Mutating an antibody Fv against a DUF402 protein

The target was a DUF402 domain-containing protein from Peribacillus.

Target sequence: MKRKNADRETWDRLLKSQFQSNRSNDYNGMWTRIDIFKIREPLFVTYNNVTQCIVQEGYSWIQLFPKGELYTVTAVVNEKGQIIQWYMDVCWQHGINENGIPWYDDLYLDLVILPTGEYFILDEDELQEALDSELINQEQFDSAYRTLFKLIEMHKSGSFPLLEISENYKMKASEKVNLYK

Starting Fv: VH: EVQLLESGGGVVQPGGSLRLSCAASGFKGKKFRSNWVRQAPGRGLEWVSAIGRRTDVTYYADSVKGRFTISRDNSKNTLYLQMNSLRAEDTAVYYCAKRYVQSPFDYTVSYSTYWGQGTLVTVSS VL: DIVMTQSPLSLPVTPGEPASISCRSSQSVPRYYLNEYLDWYLQKPGQSPQLLIYLVSQRASGVPDRFSGSGSGTDFTLKISRVEAEDVGVYYCMQRNFRSPTFGQGTRLEIK

Modelled complex:
């Protein structure tokens, strides 16, 4: 189980970025945003034979930390202000550190949702390796799958409002231009 | 770009030992679940062993358990297979195979695997 | 260990014609809750294996859409809608148990 911080300071791809952390007015919890200005190299992913860039200059990452839930939501926003995917981290817990920066204890399982409604489940082998190496126990393993099932059910039933709420935290195109000044 | 290069193959008598190496390049900042797969001459593929991506947890095929040991040196970016008590049926080309993860989210973003060219192990008297 | 049995073992095909390869497992291919772990590989003459299909039906990066996979449980199929000369080689199915993967014996596809 690996603790990760919302500001992504250990992320070697980011050469220049801006981080902000805020309390939400739309749900009980925090939201954060990373605006990406310079990177070492872009990152591409392929889902069902469709390749997307998920890390690039001019992109933003909107991260949602719903209090009392065992997951986080990250919306990837391209340079045109469009959300191109949502990424849900399954976690054991999440909280806020003394500097007001959200953190989460990653349980390896991930759900990716595309604007088309397609979804992908990632890293089941990572969770199994963590159990086999005793980094996590059976309760944590089972909790991770319960959370993943909940996320999938919310998505399939159309009852996942955090996906729509993430649109509220995008930077407008005019605001992006001023940041590059 | 990404390259895997196996070495350490050769001819050895039954009961002997060999150590195979797989050097990886072009993988800066990447993590891999790493595997050994073998192919006897004129025959099909057989999975041999794996080592975990984030941990040193190891897995073995029943045919090699107790005789082979997989290991990794992250400082040299090298995967190893120590083969002891070798038998004629261990004669094969041994491939190193890796599936990588590269992500700001620390999740798998690639379903491609990387394979080396193989190294031949011959066990004969 | 899960035994993977391929049929046919030898598959001569006229270019432009379809091809189909069957893979049957001795027990259900691993399903760790949500994904079914059955992959297909191609080994072209003189080359290392390459991944074609993962998770039953998902094409690997760069694999043409003439390749498709299907099936569930114990019965799986790889189809090539129109065989090309570059498709020659040995095709393997593989169940990917996180602890003990196994390959089928292989199907040699040749141009006749």
């Amino acid at each position: 189980m690996k603790r990760k911080n919302a500001d992504r300071e250990t992320w070697d791809r980011l050469l220049k970025s801006q981080f902000q952390s805020n309390r939400s007015n739309d749900y009980n919890g925090m939201w954060t945003r990373i605006d990406i200005f310079k990177i070492r190299e872009p990152l591409f992913v392929t889902y069902n034979n469709v390749t997307q860039c998920i890390v690039q200059e001019g992109y933003s990452w909107i991260q949602l930390f719903p209090k009392g839930e065992l997951y986080t939501v990250t919306a990837v926003v391209n340079e045109k202000g469009q959300i191109i995917q949502w990424y849900m981290d399954v976690c054991w817990q999440h909280g806020i550190n003394e500097n007001g920066i959200p953190w989460y204890d990653d349980l390896y399982l991930d759900l990716v949702i595309l604007p088309t409604g397609e979804y992908f489940i990632l890293d089941e082998d990572e969770l199994q390796e963590a159990l086999d190496s005793e980094l996590i126990n059976q309760e944590q393993f089972d909790s991770a799958y319960r959370t993943l099932f909940k996320l999938i059910e919310m998505h399939k039933s159309g009852s996942f409002p955090l996906l729509e709420i993430s649109e509220n935290y995008k930077m407008k195109a005019s605001e992006k231009v001023n940041l590059y000044k | 770009e990404v390259q895997l290069l196996e070495s350490g193959g050769g001819v050895v008598q039954p009961g002997g030992s060999l150590r195979l190496s797989c050097a990886a390049s072009g993988f800066k900042g990447k993590k891999f679940r790493s595997n050994w797969v073998r192919q006897a001459p004129g025959r099909g593929l057989e999975w041999v062993s794996a080592i975990g991506r984030r941990t040193d947890v190891t897995y073995y095929a029943d045919s090699v358990k107790g005789r082979f040991t997989i290991s990794r040196d992250n400082s040299k970016n090298t995967l190893y297979l120590q083969m002891n008590s070798l038998r004629a049926e261990d004669t094969a080309v041994y491939y190193c195979a890796k599936r990588y993860v590269q992500s700001p989210f620390d999740y798998t973003v690639s379903y491609s695997t990387y394979w080396g060219q193989g190294t031949l192990v011959t066990v004969s008297s | 260990d899960i035994v993977m049995t391929q049929s046919p073992l030898s598959l001569p095909v006229t270019p432009g014609e379809p091809a189909s390869i069957s893979c049957r497992s001795s027990q259900s291919v691993p399903r760790y809750y949500l994904n079914e772990y059955l992959d297909w590989y191609l080994q072209k003459p003189g080359q290392s294996p390459q991944l074609l299909i993962y998770l039953v039906s998902q094409r690997a990066s760069g694999v043409p859409d003439r390749f498709s996979g299907s099936g569930s449980g114990t019965d799986f199929t790889l189809k090539i809608s129109r065989v090309e000369a570059e498709d020659v080689g040995v095709y393997y199915c593989m169940q990917r148990n996180f602890r003990s993967p196994t390959f089928g014996q292989g199907t040699r596809l040749e141009i006749k």

All structures and changes in binding described here came from prediction, not experiment. Numbering runs sequentially along each chain, and residues without a VH or VL label belong to the target.

The first design combined VH S103T/P104L in CDR-H3 with VL Y32N in CDR-L1. VH Pro104 had rested against Trp11, Leu43 and Trp61, VH Ser103 had no lasting contact, and VL Tyr32 grazed Tyr145. The modelled interaction became much weaker, and the Fv could not be placed reliably. Losing the proline's shape may have mattered, but that mutation was not tested alone.

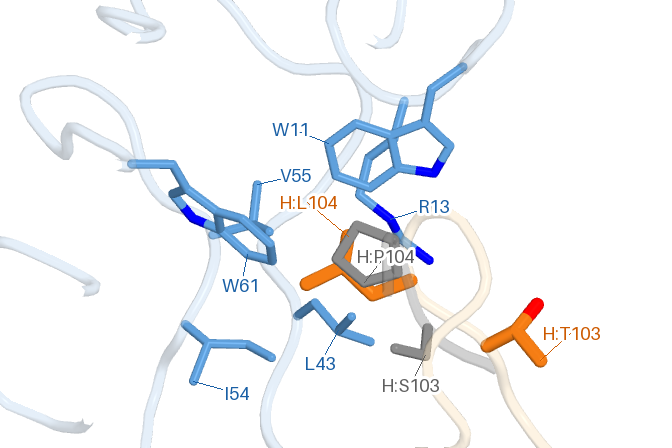
VH P104L/S103T near Trp11, Leu43 and Trp61, with old side chains gray, new ones orange and target residues blue. These views use one predicted model apiece and draw its polar contacts as dashes; the text goes by what most predictions agree on, which may be fewer bonds.

Design 2 made VH R54K/F105Y/D106Q. In CDR-H2, VH Arg54 had paired with Glu126. In CDR-H3, VH Phe105 lay against Trp61, Thr74 and Tyr87, while VH Asp106 formed salt bridges with Lys2 and Lys4. The modelled interaction was essentially unchanged, so the starting Fv remained the running best. In a shifted pose, VH Lys54 met Tyr108 and VH Tyr105 met Trp11. New contacts from VL Tyr32 to the Glu124 helix may have offset the lost salt bridges.

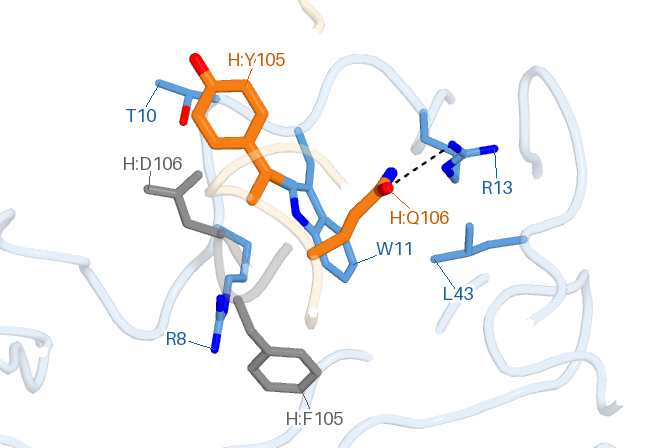
VH F105Y/D106Q near Arg8, Trp11 and Leu43, with the old binder laid onto the new pose.

Design 3 carried VH K31T/Y107K and VL Y32L. VH Tyr107 had leaned on Tyr87 and Asp110, VL Tyr32 brushed Tyr145, and VH Lys31 in CDR-H1 had no stable partner. The modelled interaction weakened sharply, leaving no trustworthy pose. Removing two aromatic rings was a possible cause.

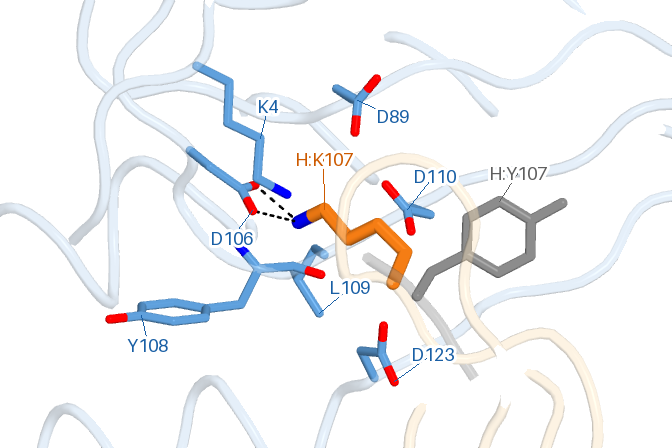
VH Y107K near Lys4, Asp89 and Asp110.

Design 4 introduced VH T108K and VL Y32R/Y37K. VH Thr108 in CDR-H3 had hydrogen-bonded to Asp123, and VL Tyr37 in CDR-L1 to Glu124, while VL Tyr32 was peripheral. The modelled interaction was far weaker and its geometry uncertain. Positive charges near an acidic surface apparently could not replace well-positioned hydrogen bonds.

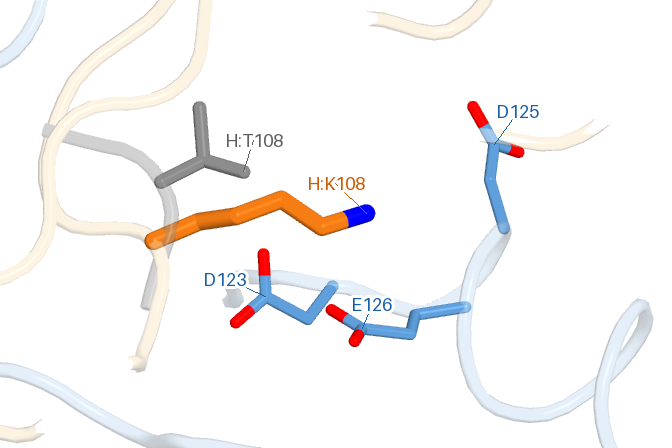
VH T108K beside Asp123, Asp125 and Glu126.

In design 5, VH G52D/F105K accompanied VL R59F. VH Gly52 in CDR-H2 had skimmed Glu129, VL Arg59 in CDR-L2 had skimmed Asn49, and VH Phe105 occupied the Trp61 patch. A much weaker modelled interaction followed, without a dependable pose. Placing an acid beside Glu129 and a lysine on an aromatic surface could both have been costly.

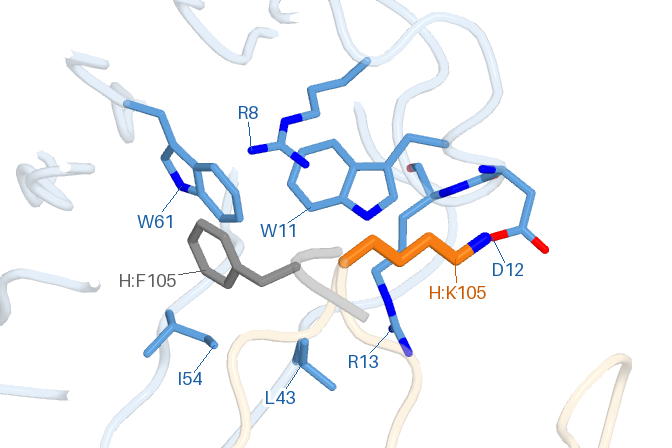
VH F105K near Trp11, Leu43 and Trp61, with the variant laid onto the earlier pose.

Design 6 tested VH R33F/R53K/Y59F. VH Arg33 in CDR-H1 had paired with Glu129. In CDR-H2, VH Arg53 paired with Glu126 and VH Tyr59 hydrogen-bonded to Asp132. The modelled interaction fell away steeply, and no clear placement emerged. Neither phenylalanine could make the polar bond it replaced, which probably hurt against this acidic helix.

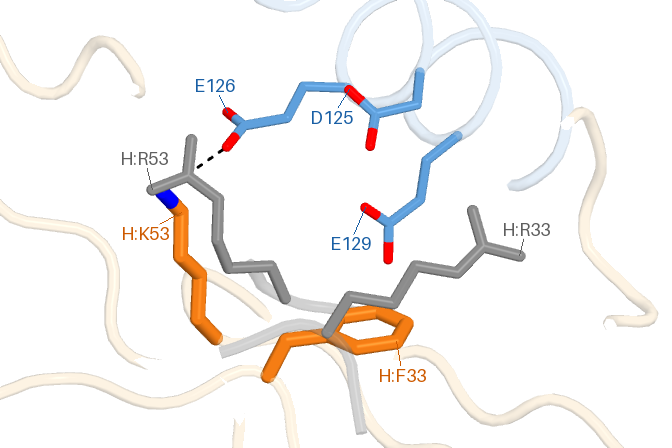
VH R53K/R33F facing Asp125, Glu126 and Glu129.

Design 7 made VL Y33R/N35Y/F98W. In CDR-L1, VL Tyr33 had contacted Phe141 and Tyr145, and VL Asn35 hydrogen-bonded to Glu124. VL Phe98 in CDR-L3 covered Glu124, Asp125 and Gln128. The modelled interaction became far weaker, with the pose unresolved. Lost aromatic contact and crowding by larger side chains were both plausible reasons.

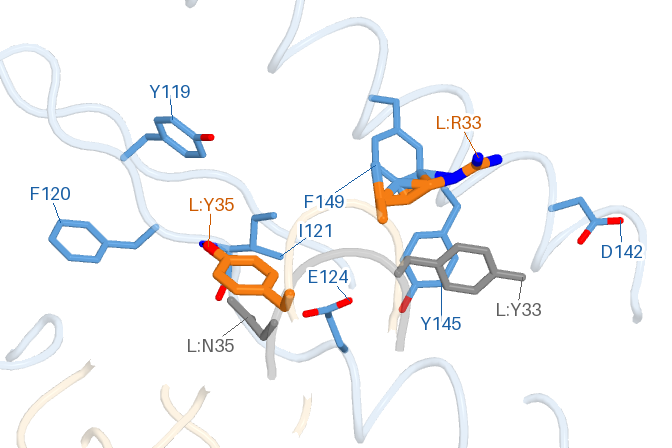
VL Y33R/N35Y near Ile121, Glu124, Tyr145 and Phe149.

Design 8 combined VH Q102N/F105Y/D106Q, all in CDR-H3. VH Gln102 had lain against Leu43, VH Phe105 against the Trp61 patch, and VH Asp106 between Lys2 and Lys4. The modelled interaction grew stronger, making this the running best. The pose shifted: VH Tyr105 met Arg8, Trp11 and Trp61, VH Gln106 hydrogen-bonded to Lys2 and Lys4, and VL Tyr32 reached Glu124 and Asp125. Since design 2 shared F105Y/D106Q, the difference presumably came from shortening VH residue 102, retaining VH Arg54, or both.

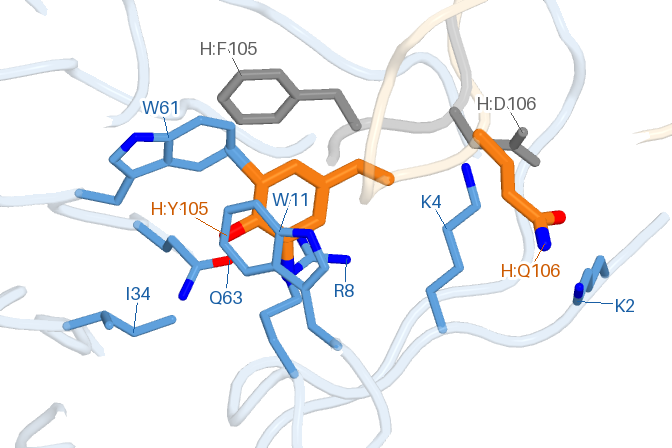
VH F105Y/D106Q near Lys2, Lys4, Arg8, Trp11 and Trp61.

Design 9 added VH R54I/Q106Y and VL L34A. VH Arg54 by then lacked a regular partner, VH Gln106 bonded to Lys2 and Lys4, and VL Leu34 in CDR-L1 touched Ile121 and bonded through its backbone to Glu124. The modelled interaction strengthened, and all three mutations joined the running best. After another shift, VH Ile54 lay against Tyr108 and Leu135, and VH Tyr106 against Arg8 and Trp61. VL Ala34 kept the backbone bond, and CDR-L2 formed new hydrogen bonds with Asn48 and Asn49. The added nonpolar contact probably helped, although the individual contributions were unknown.

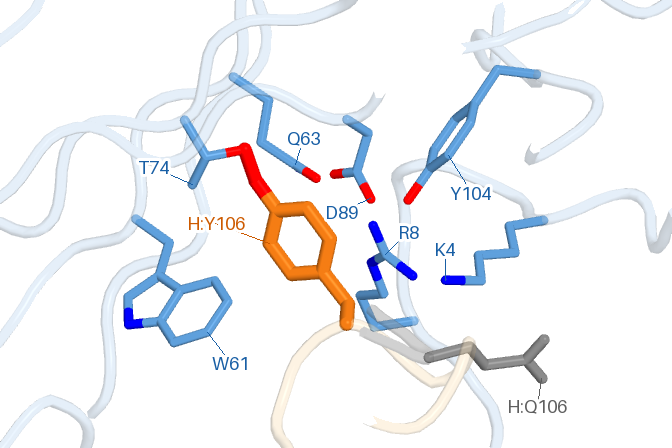
VH Q106Y near Arg8 and Trp61, with the old binder laid onto the new pose.

Design 10 tried VH Y107R with VL Y37W/F98I. VH Tyr107 had contacted Trp61, VL Tyr37 hydrogen-bonded to Asp125, and VL Phe98 spanned Gln128, Glu129 and Asp132. This time the modelled interaction got weaker. As the pose moved, VH Arg107 found no lasting partner, VL Trp37 bonded to Glu124, and VL Ile98 touched Asp125 and Gln128. New salt bridges from VH Arg53 seemingly failed to repay the lost ring contacts.

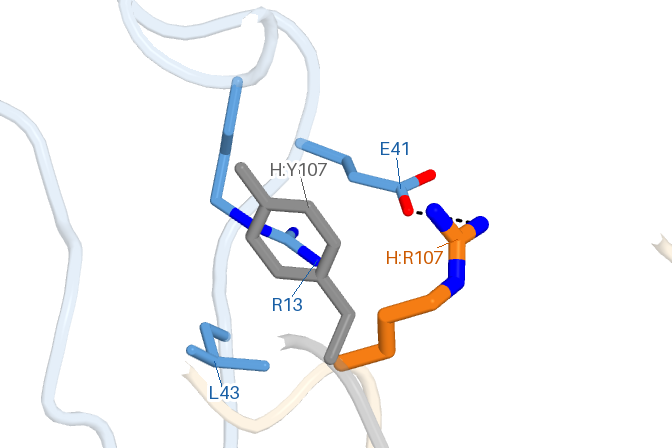
VH Y107R near Arg13, Glu41 and Leu43, with the old binder laid onto the new pose.

Design 11 comprised VH Y59E/Y105T and VL Y32E. VH Tyr59 had hydrogen-bonded to Glu129, VH Tyr105 only grazed Lys4, and VL Tyr32 lay along Glu124, Asp125 and Gln128. The modelled interaction was much weaker. The Fv adopted a different pose, pairing VH Glu59 with Arg40 and VL Glu32 with Arg13. Repulsion from the acidic helix likely drove it there.

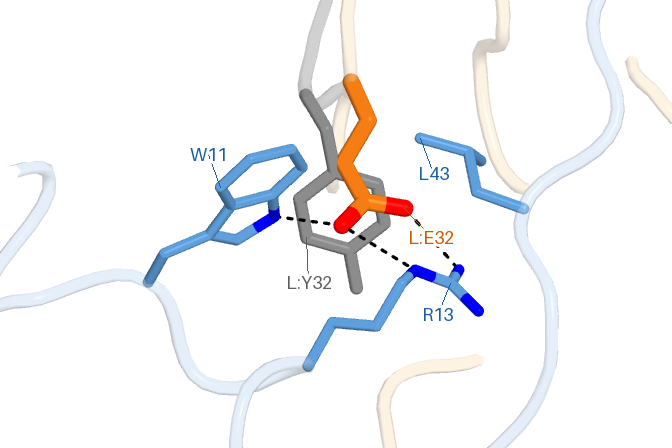
VL Y32E near Trp11, Arg13 and Leu43, with the old binder laid onto the new pose.

Design 12 joined VH S110P to VL Y32D/F98M. VH Ser110 in CDR-H3 had lightly touched Val45 and Thr46, while VL Tyr32 and VL Phe98 covered the acidic helix. The modelled interaction dropped greatly, and no pose was convincing. Removing both rings while adding a negative charge offered a likely explanation, though the proline could also have distorted its loop.

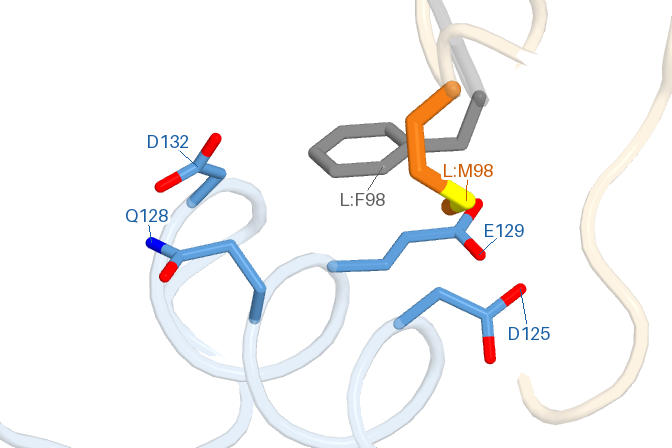
VL F98M beside Asp125, Gln128, Glu129 and Asp132, with the variant laid onto the earlier pose.

Design 13 made VH F27D and VL Y32H/Y33N. VH Phe27 in CDR-H1 had no persistent target contact, VL Tyr32 lay on the acidic helix, and VL Tyr33 nestled against Ile121, Tyr145 and Phe149. The result was a far weaker modelled interaction of uncertain arrangement. Asparagine was probably too small and polar for that hydrophobic patch, and losing VH Phe27 may have unsettled CDR-H1.

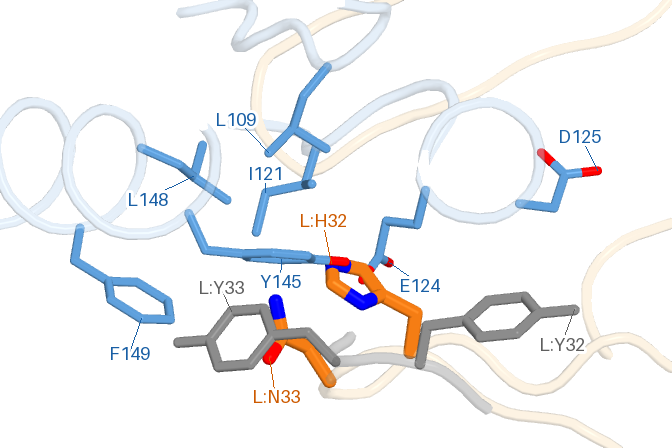
VL Y32H/Y33N near Ile121, Glu124, Tyr145 and Phe149, with the variant laid onto the earlier pose.

Design 14 introduced VH Y100L/P104G/Y105F in CDR-H3. VH Tyr100 had no steady partner, VH Pro104 made a backbone hydrogen bond to Lys4, and VH Tyr105 brushed the same lysine. The modelled interaction became stronger, and this design took over as the running best. VH Phe105 settled among Arg8, Trp61, Thr74, Val76 and Tyr87, with its backbone bonded to Asp89, and VH Asn102 gained a hydrogen bond to Tyr87. VH Leu100 made no lasting contact. Glycine may have freed the loop to seat the ring, now without a hydroxyl to bury.

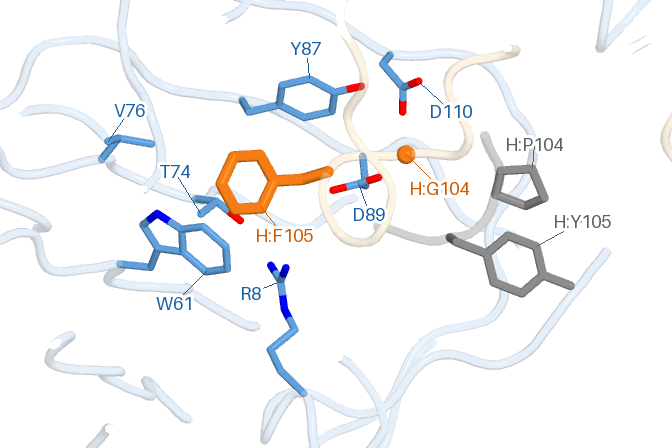
VH Y105F/P104G near Trp61, Thr74, Val76 and Tyr87, with the old binder laid onto the new pose.

Design 15 carried VH N102Y/S103K and VL R59Y. VH Asn102 had hydrogen-bonded to Tyr87 and Asp123, VH Ser103 to Lys4, and the backbone of VL Arg59 to Asn49. The modelled interaction weakened greatly. In the shifted pose, VH Tyr102 had no stable partner, VH Lys103 reached the Tyr108 backbone, and the salt bridge from VH Arg33 to Glu129 disappeared. The larger side chains probably could not fit the existing hydrogen-bond network.

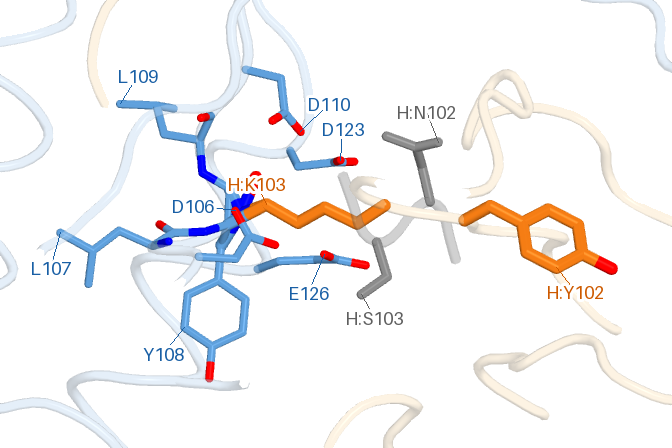
VH S103K/N102Y near Tyr108, Asp110 and Asp123.

Design 16 combined VH K28T/F105Y with VL Q58N. VH Lys28 in CDR-H1 had paired with Asp12, VH Phe105 filled the Trp61 pocket, and VL Gln58 in CDR-L2 bonded to the backbones of Asn48 and Asn49. The modelled interaction got weaker. The salt bridge was lost, VL Asn58 bonded only to Asn48, and VH Tyr105 retained only Arg8. Tyrosine had been acceptable there in designs 2 and 8, so any penalty from its hydroxyl probably depended on the deeper seating of the ring.

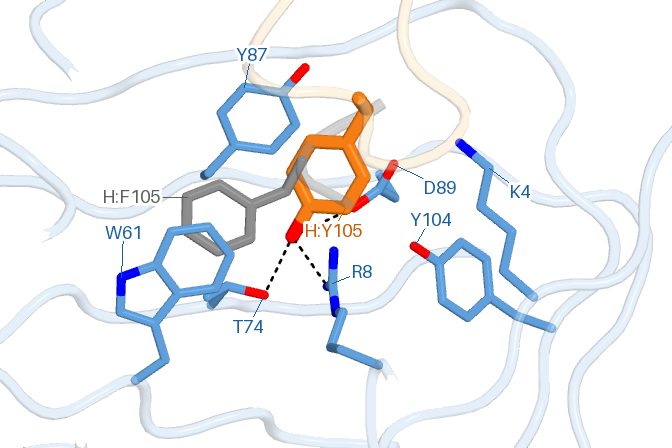
VH F105Y near Arg8, Trp61, Thr74 and Tyr87.

Design 14 was the best overall, with a confidently predicted pose and a far stronger modelled interaction than the starting Fv. Its net mutations were VH R54I/Y100L/Q102N/P104G/D106Y and VL L34A.

Best Fv: VH: EVQLLESGGGVVQPGGSLRLSCAASGFKGKKFRSNWVRQAPGRGLEWVSAIGRITDVTYYADSVKGRFTISRDNSKNTLYLQMNSLRAEDTAVYYCAKRLVNSGFYYTVSYSTYWGQGTLVTVSS VL: DIVMTQSPLSLPVTPGEPASISCRSSQSVPRYYANEYLDWYLQKPGQSPQLLIYLVSQRASGVPDRFSGSGSGTDFTLKISRVEAEDVGVYYCMQRNFRSPTFGQGTRLEIK

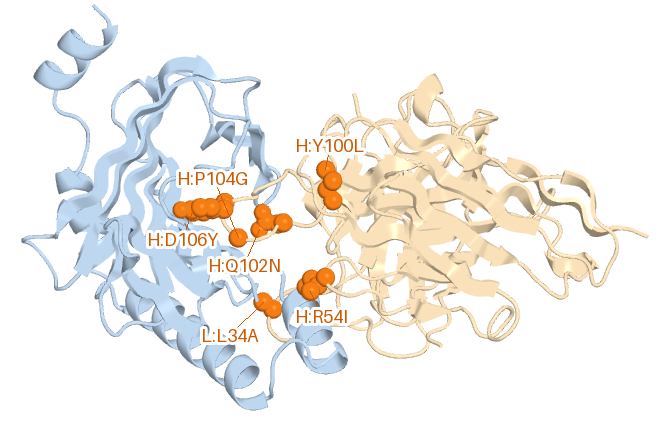
The whole complex, with the target pale blue, the binder pale orange and side chains that differ from the start as orange spheres.

The predictions favored a CDR-H3 with phenylalanine at VH 105 in the pocket around Trp61 and Tyr87, tyrosine at VH 106 along Lys4 to Arg8, and a ring retained at VH 107. Small residues at VH 102 to 104 suited this arrangement, with asparagine and serine supplying hydrogen bonds. Two further nonpolar patches were served by VH Ile54, against Tyr108 and Leu135, and VL Tyr33, against Ile121, Tyr145 and Phe149.

Along the acidic helix from Glu124 to Asp132, the predictions favored arginines at VH 33, 53 and 99 and VL 96 and 99, together with tyrosines at VH 59 and VL 32 and 37, asparagine at VL 35 and phenylalanine at VL 98. They disfavored acids facing this helix, charged replacements for contacting rings, and bulky residues at VH 102 and 103. Because every design changed several residues, these preferences rested on combinations rather than isolated mutations.